Client: How does a nanobody grip a mostly helical surface where greasy side chains lie among arginine, lysine and small polar groups? My target is a ribosomal protein eL8/eL30/eS12/Gadd45 domain-containing protein from Aminobacterium.

The target sequence is: MIEQELFSVLGLARRAGLLIIGVDEINKKLKKNKEGLLVLLASDASSSVKRSVTAKMAEGQSILINIPLTCGEVSRAIGTTSTQIVALSRRSGLGEKIQALLAEGGNMLE

The starting nanobody is: EVQLVESGGGLVQPGRSLTLSCAASGSTFSINIMGWYRQAPGKQRELVAAIVSSTIYYADSVKGRFTISRDNAKNSIYLQMNSLRPEDTALYYCARDDFGGEVQEYWGQGTQVTVSS

Predicted structure:
Amino acid sequence: MIEQELFSVLGLARRAGLLIIGVDEINKKLKKNKEGLLVLLASDASSSVKRSVTAKMAEGQSILINIPLTCGEVSRAIGTTSTQIVALSRRSGLGEKIQALLAEGGNMLE
Amino acid sequence: EVQLVESGGGLVQPGRSLTLSCAASGSTFSINIMGWYRQAPGKQRELVAAIVSSTIYYADSVKGRFTISRDNAKNSIYLQMNSLRPEDTALYYCARDDFGGEVQEYWGQGTQVTVSS
């Protein structure tokens, strides 16, 4: 299933040191990353988190995707207690894999 | 309880090849990450290669030289290490993450790889 594959690929990305975790760290990187981030928002993430990153994405190549995993599921996949949002480089191999998985699942881009 | 047993380490000359094996025993859950980490003296342990389902990751330092594979029938993973360099010298660990309620990590005891003239 797409959810199970996404869950496991997020866990792998964490182990590989590729994830940027949390809104504060992501906002710092959005300002500096010219090649673009893939920003993944949990299905039940707060509106304030979504607005915060959206405000910072207007001038870059970054994209935001709502993923079919809850905050609890994301947190479990990456070994944290309360994570609503993660990001990684769009051009990383795992970033490209995640984008392909989400495209197959028909998830909306924002 | 999951137990991991590594084998295949040894002393080899630069440019040679080794194959590491890791056999898992115990209960198997549907989704797990298995991989190889290495730790040289005085350095932090680093992920070398990992596999989950059909997705494979390699550290940049080993891409093109190392290949991870999995044999589900034998509950085993392998690391084919080609074109070995002295900087590949390390204790290599097999590791497995099972996705249950709590994060459950399993580690082998390690197998030494030494690349030296």

Consultant: It has to cover the nonpolar patches while leaving each charge either a partner or access to water. The structures here are predicted and a computational model judges the changes in binding, so both are computed, not measured. Numbering is sequential along each chain and follows no antibody scheme.

Client: Take the nanobody with tyrosine in place of Val52, in CDR2.

Consultant: Val52 rests against the target's Ser8 and Leu12. This candidate is less likely to bind, by the model, than its parent, meaning the best design so far. No reliable pose emerges, perhaps because the ring is too bulky so near the helix.

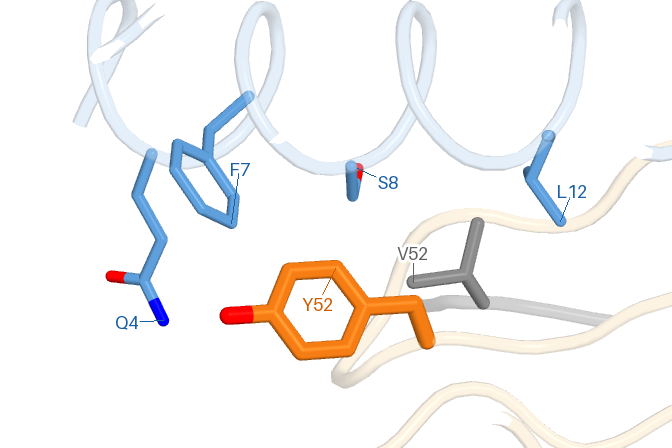
Tyrosine (orange) in place of Val52 (gray), with the target's Gln4, Phe7, Ser8 and Leu12 in blue. The close-ups each come from a single predicted structure, whose polar contacts are dashed; only those that persist from model to model count as bonds in the text.

Client: What about isoleucine in place of Glu105, in CDR3?

Consultant: Glu105 lies against target Arg15 and forms a salt bridge with it. The modelled interaction stays about the same, so the parent stands. Isoleucine still touches Arg15, though binder Val52 loses target Leu12. Nonpolar contact may offset the missing charge pair.

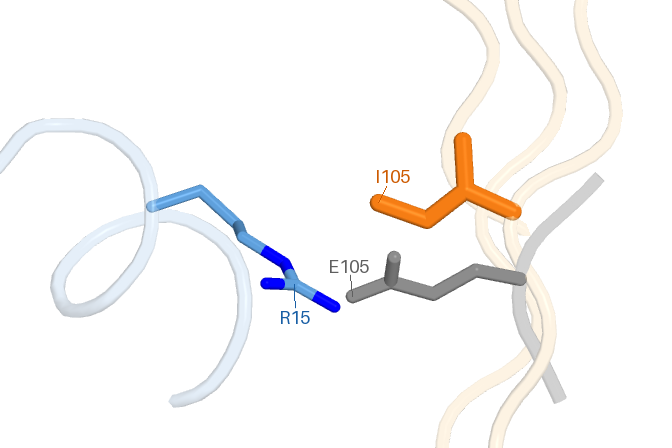
Isoleucine in place of Glu105, beside target Arg15.

Client: And tyrosine in place of Gly100?

Consultant: This CDR3 glycine only grazes target Arg76. The candidate is about as likely to bind, by the model. Tyrosine finds no lasting partner, so it may face solvent, and binder Val52 again slips off target Leu12.

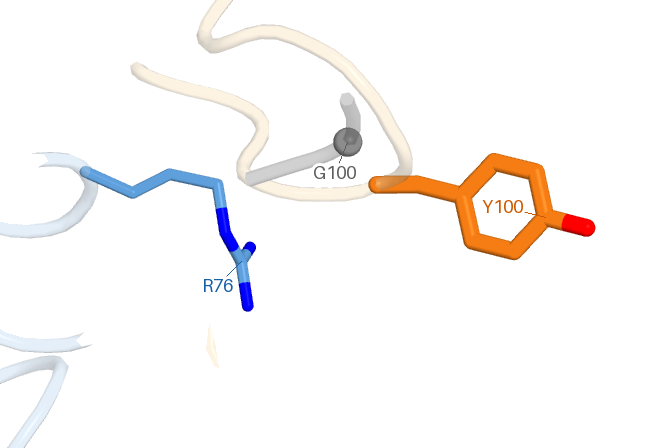
Tyrosine in place of Gly100, with target Arg76.

Client: Next door, what does methionine in place of Gly101 do?

Consultant: Gly101 also skims target Arg76. Little changes in the modelled interaction. Methionine makes the same glancing contact, while binder Val52 loses target Ser8 and Leu12. The longer side chain apparently finds nothing to fill.

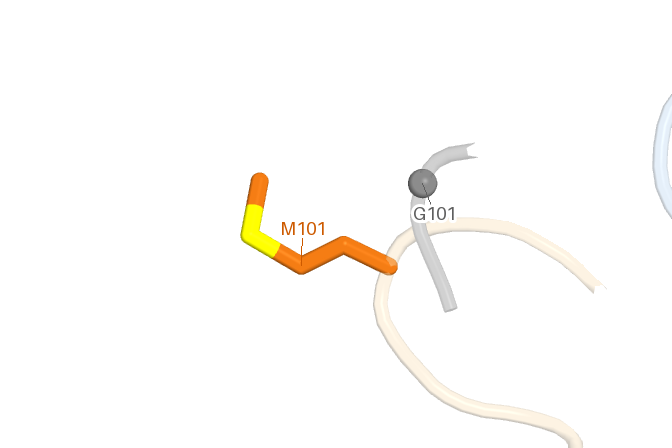
Methionine in place of Gly101, with no target residue near enough to show.

Client: Suppose we combine leucine in place of Val52, isoleucine in place of Tyr57 and isoleucine in place of Val103.

Consultant: In CDR2, Val52 meets target Ser8 and Leu12, and Tyr57 covers target Leu12, Ala16 and Leu94. Val103, in CDR3, brushes target Arg15, Arg76 and Gly79. The modelled interaction gets much weaker, with no trustworthy pose. Reshaping two side chains over one nonpolar patch may spoil the fit, but no single replacement can be blamed.

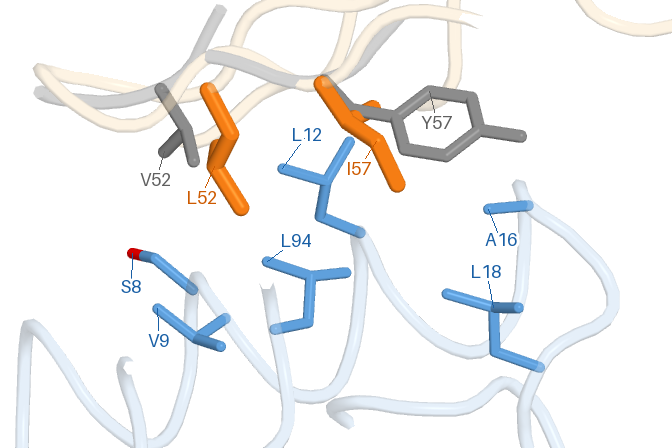
Isoleucine in place of Tyr57 and leucine in place of Val52, near target Ser8, Leu12, Ala16 and Leu94.

Client: How does methionine in place of Thr55 fare?

Consultant: Thr55, in CDR2, sits against target Val9 and Lys97. By the model, this candidate is less likely to bind. Its placement becomes uncertain, which may mean a long side chain fits poorly where threonine tucks in.

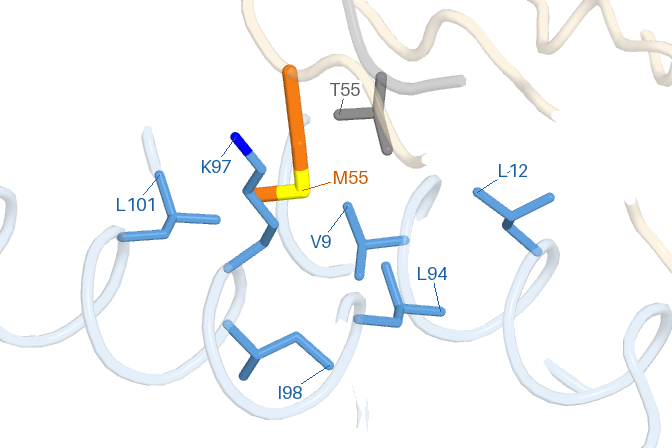
Methionine in place of Thr55, near target Val9, Leu12, Leu94 and Lys97.

Client: What happens with aspartate in place of Gly100?

Consultant: The glycine has only its faint contact with target Arg76. The modelled interaction is essentially unchanged. Despite the opposite charge nearby, aspartate makes no stable contact and probably remains surrounded by water.

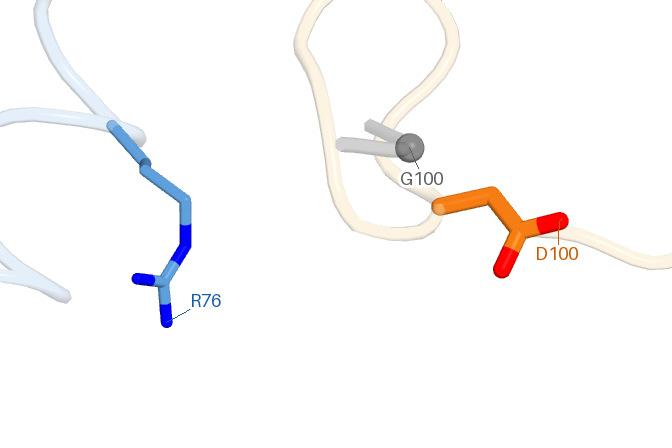
Aspartate in place of Gly100, with target Arg76.

Client: Consider valine in place of Ile33, aspartate in place of Ser53 and alanine in place of Gly100.

Consultant: Ile33, in CDR1, covers target Gly11 and Leu12. Ser53, in CDR2, just reaches target Glu5, as Gly100 does target Arg76. Together the replacements weaken the modelled interaction and leave no dependable pose. Lost nonpolar contact or repulsion from Glu5 could contribute, but the effects cannot be separated.

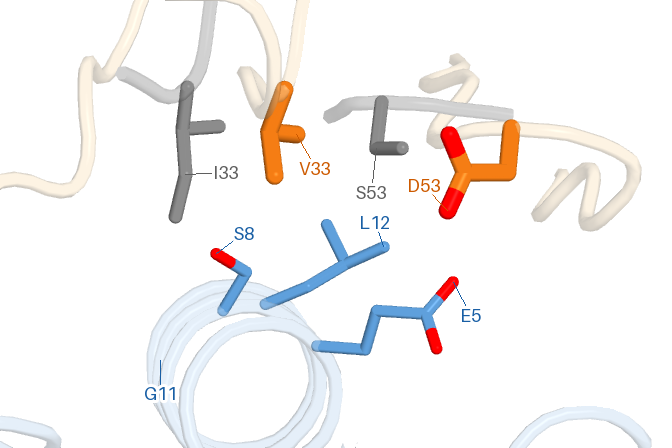
Valine in place of Ile33 and aspartate in place of Ser53, with target Glu5, Ser8, Gly11 and Leu12.

Client: And leucine in place of Val52, aspartate in place of Gly100 and valine in place of Glu105?

Consultant: Val52 leans on target Ser8 and Leu12, Gly100 grazes target Arg76, and Glu105 pairs with target Arg15. This candidate is far less likely to bind, by the model, and cannot be placed with confidence. The aspartate makes little difference alone, so suspicion falls on the other two or on the combination.

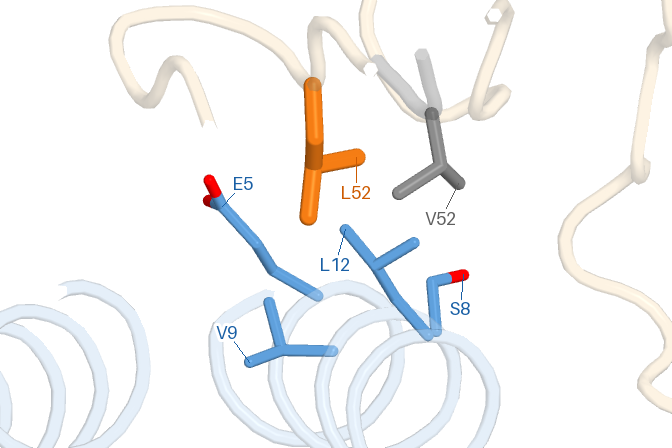
Leucine in place of Val52, with target Glu5, Ser8, Val9 and Leu12.

Client: What about valine in place of Phe99, in CDR3?

Consultant: Phe99 rests on target Phe7. The modelled interaction holds roughly level, and the starting design remains the parent. Valine also reaches Phe7, so a smaller nonpolar group seems sufficient for that contact.

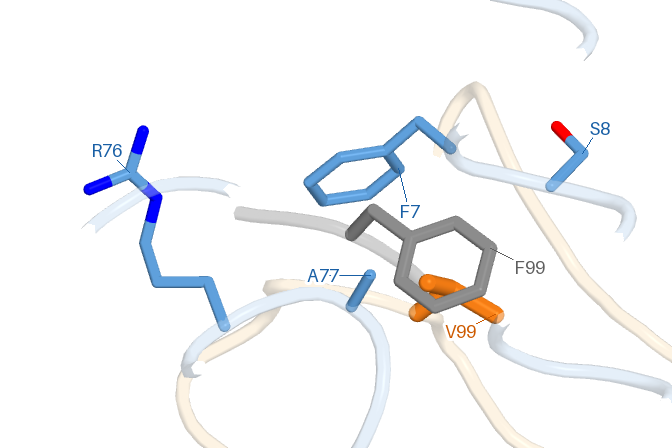
Valine in place of Phe99, with target Phe7, Ser8, Arg76 and Ala77.

Client: In the same loop, what does threonine in place of Asp97 do?

Consultant: Asp97 forms a salt bridge with target Arg15. The modelled interaction gets stronger, and this candidate becomes the parent. Threonine hardly touches Arg15, so the contacts do not explain the gain. Possibly, with binder Glu105 already paired to that arginine, a second carboxylate costs more to strip of water than it repays.

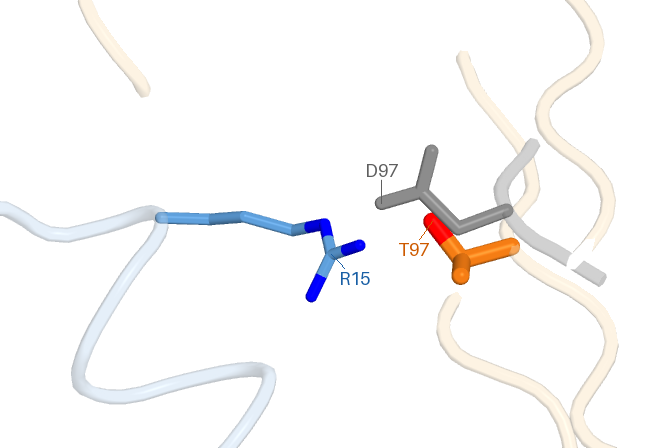
Threonine in place of Asp97, beside target Arg15.

Client: On that parent, how about asparagine in place of Ile31?

Consultant: Ile31, in CDR1, lies against target Gln4. By the model, the candidate is about as likely to bind, and it is not kept. Asparagine hydrogen-bonds to target Ser8 instead, apparently an even trade.

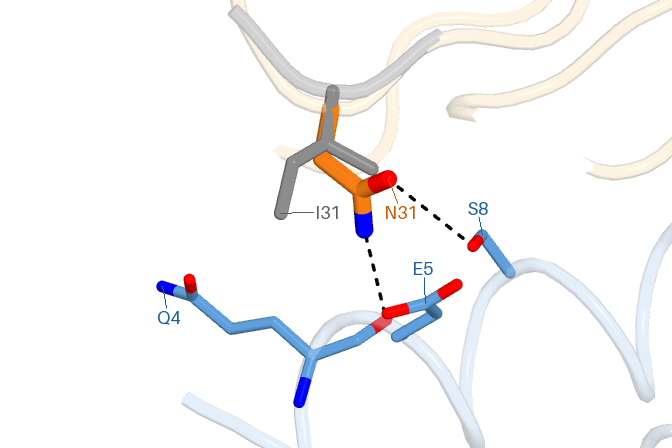
Asparagine in place of Ile31, with target Gln4, Glu5 and Ser8.

Client: And aspartate in place of Glu105?

Consultant: Glu105 holds the salt bridge to target Arg15. This candidate is more likely to bind, by the model, so Asp105 joins Thr97 in the parent. The bridge persists, binder Thr97 now rests against Arg15 and hydrogen-bonds to it, and binder Phe99 reaches target Gly11. The shorter acid may draw CDR3 closer to the helix.

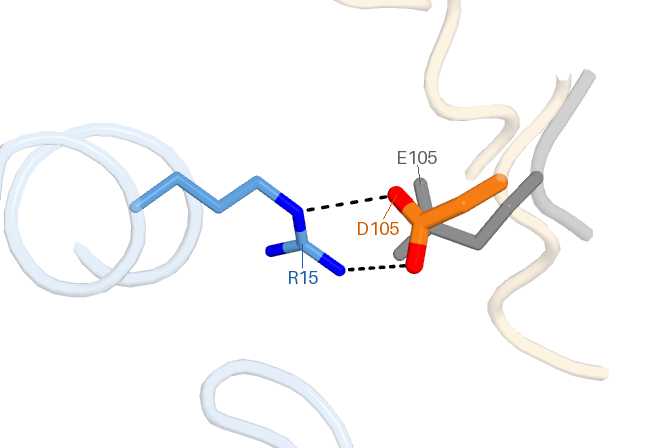
Aspartate in place of Glu105, beside target Arg15.

Client: What comes of methionine in place of Ile33?

Consultant: In this parent, Ile33 contacts target Leu12. The modelled interaction gets far weaker, and no credible pose remains. With these neighbours, a flexible side chain may seat less well than branched isoleucine, though there are no contacts to confirm it.

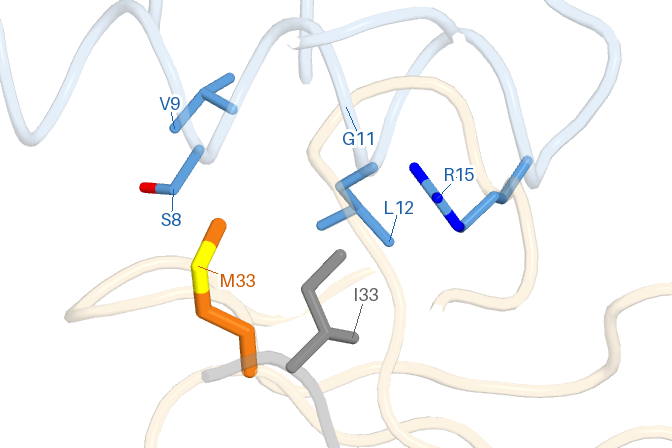
Methionine in place of Ile33, laid onto the parent's pose near target Ser8, Gly11, Leu12 and Arg15.

Client: How does asparagine in place of Ile31 do now that Asp105 is present?

Consultant: Ile31 still meets target Gln4. Once more the modelled interaction hardly moves, and the parent stays. This time asparagine simply lies against Gln4, a job either side chain seems able to do.

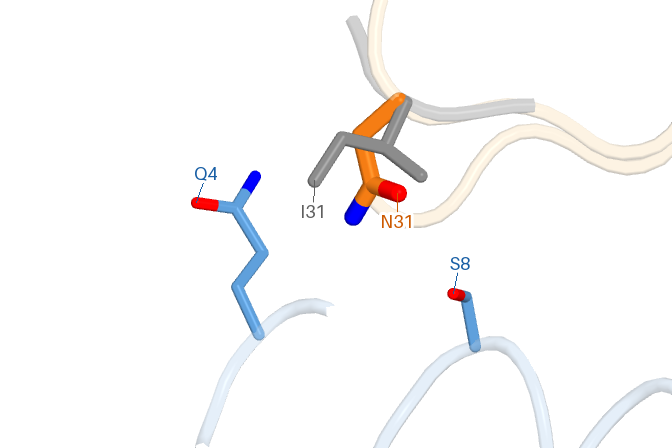
Asparagine in place of Ile31, with target Gln4 and Ser8.

Client: What about leucine in place of Phe99?

Consultant: The ring now spans target Phe7, Ser8 and Gly11. The replacement makes binding less likely, by the model. Leucine keeps Phe7 and Ser8 but misses Gly11, and binder Val103 loses target Arg76. Valine is tolerated in the starting design, so the ring probably matters more once it has this wider surface to cover.

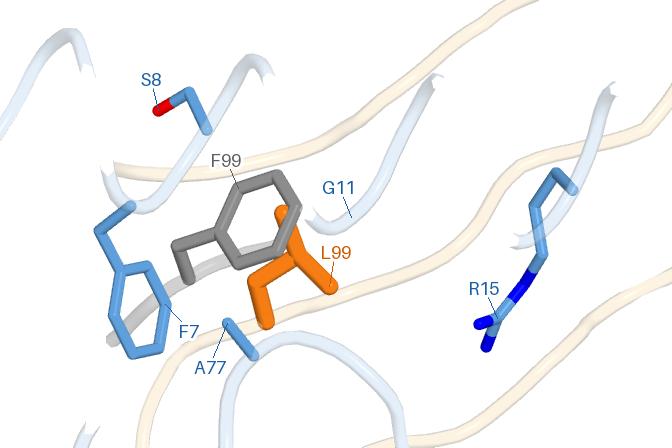
Leucine in place of Phe99, near target Phe7, Ser8 and Gly11.

Client: Take asparagine in place of Ile31, methionine in place of Ile33 and asparagine in place of Ser53 together.

Consultant: Ile31 touches target Gln4, Ile33 touches target Leu12, and Ser53 has no consistent partner. The modelled interaction gets stronger, and all three replacements pass into the parent. Asn31 lies against Gln4 and hydrogen-bonds to its backbone and to target Ser8. Met33 keeps Leu12, while Asn53 skims target Glu5 and Ser8. Elsewhere, the backbone of binder Gly101 gains a hydrogen bond to target Arg76, and binder Thr97 loses its hold on target Arg15.

Alone, Asn31 changes little and Met33 is strongly unfavorable in the predictions, so the replacements seem to depend on one another. The polar contacts may position CDR1 so that methionine fits, but Asn53's own share is unknown.

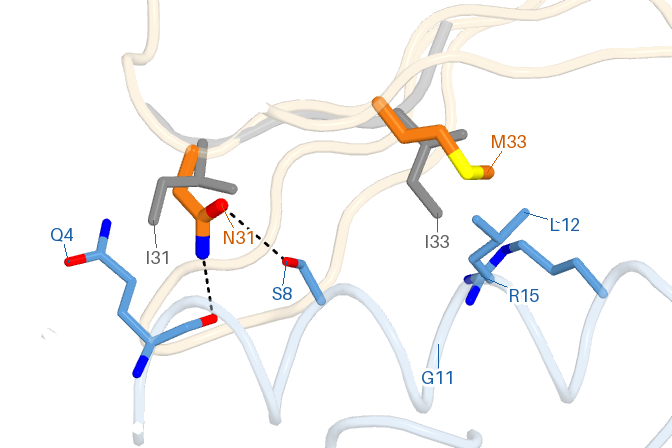
Methionine in place of Ile33 and asparagine in place of Ile31, near target Gln4, Ser8 and Leu12.

Client: What does glutamine in place of Thr55 do?

Consultant: Thr55 touches target Val9 and Lys97. Here the modelled interaction gets weaker. Glutamine keeps Lys97 but loses Val9, and binder Asn31 loses its bond to the backbone of target Gln4. As with methionine at this position, extra length seems a poor substitute for threonine's compact branch.

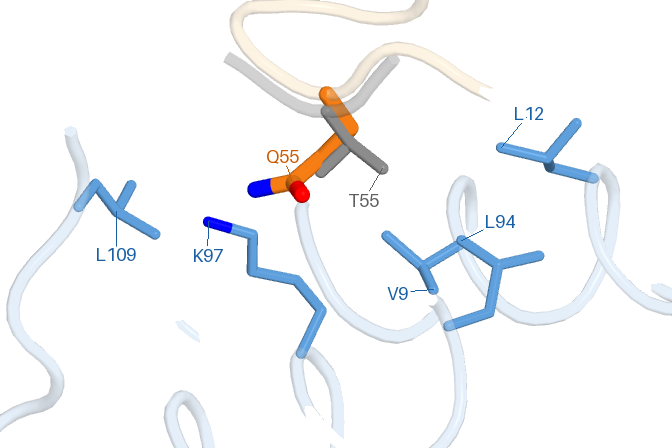
Glutamine in place of Thr55, near target Val9, Leu12, Leu94 and Lys97.

Client: And leucine in place of Asn53, glutamine in place of Phe99 and tyrosine in place of Asp105?

Consultant: Asn53 brushes target Glu5 and Ser8, Phe99 covers target Phe7, Ser8 and Gly11, and Asp105 pairs with target Arg15. By the model, the candidate is much less likely to bind, and it has no settled pose. Losing the nonpolar ring and the salt bridge together is a plausible cause, though neither is isolated.

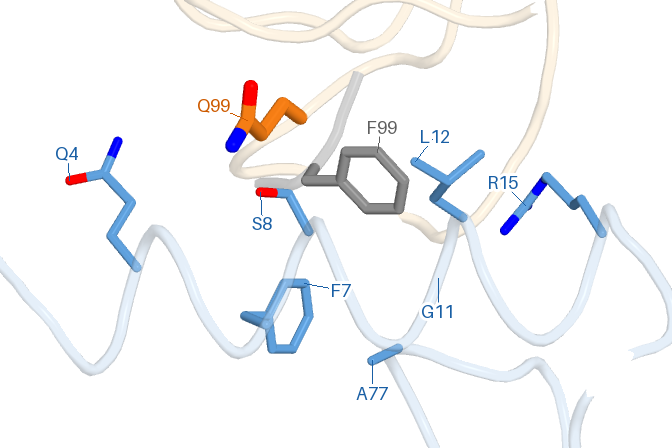
Glutamine in place of Phe99, laid onto the parent's pose near target Phe7, Ser8 and Gly11.

Client: Which design comes out best overall?

Consultant: The current parent, with Asn31, Met33, Asn53, Thr97 and Asp105. It is far more likely to bind than the starting nanobody, by the model, and its interface is predicted with confidence.

Its sequence is: EVQLVESGGGLVQPGRSLTLSCAASGSTFSNNMMGWYRQAPGKQRELVAAIVNSTIYYADSVKGRFTISRDNAKNSIYLQMNSLRPEDTALYYCARTDFGGEVQDYWGQGTQVTVSS

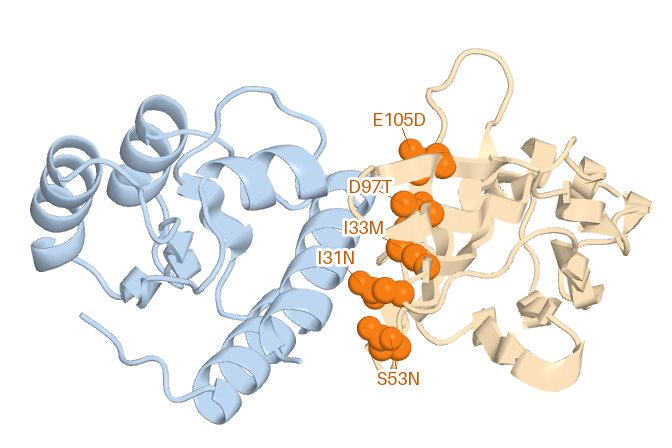
The final complex, with the target pale blue, the binder pale orange and the side chains that differ from the start as orange spheres.

Client: So what does this target want from a binder?

Consultant: The predictions favor a closely fitted nonpolar centre. Binder Tyr57 covers target Leu12, Ala16 and Leu94, binder Met33 shares Leu12, and framework Leu47 meets target Arg15 and Ala16. In CDR3, the Phe99 ring spans target Phe7, Ser8 and Gly11, with Val103 against target Phe7 and Arg76. In CDR2, compact, branched Val52 and Thr55 are preferred.

Around that centre, they favor short polar groups: binder Asn31 for target Gln4 and Ser8, binder Ser54 for target Lys97, and the backbone of binder Gly101 for target Arg76. Target Arg15 is best served by one short acid, binder Asp105, with neutral threonine at 97.

They argue against larger side chains at binder positions 52 and 55, against giving up the ring at 99 in the final setting, and against methionine at 33 without the accompanying asparagines at 31 and 53. Added side chains at 100 and 101 bring no predicted gain.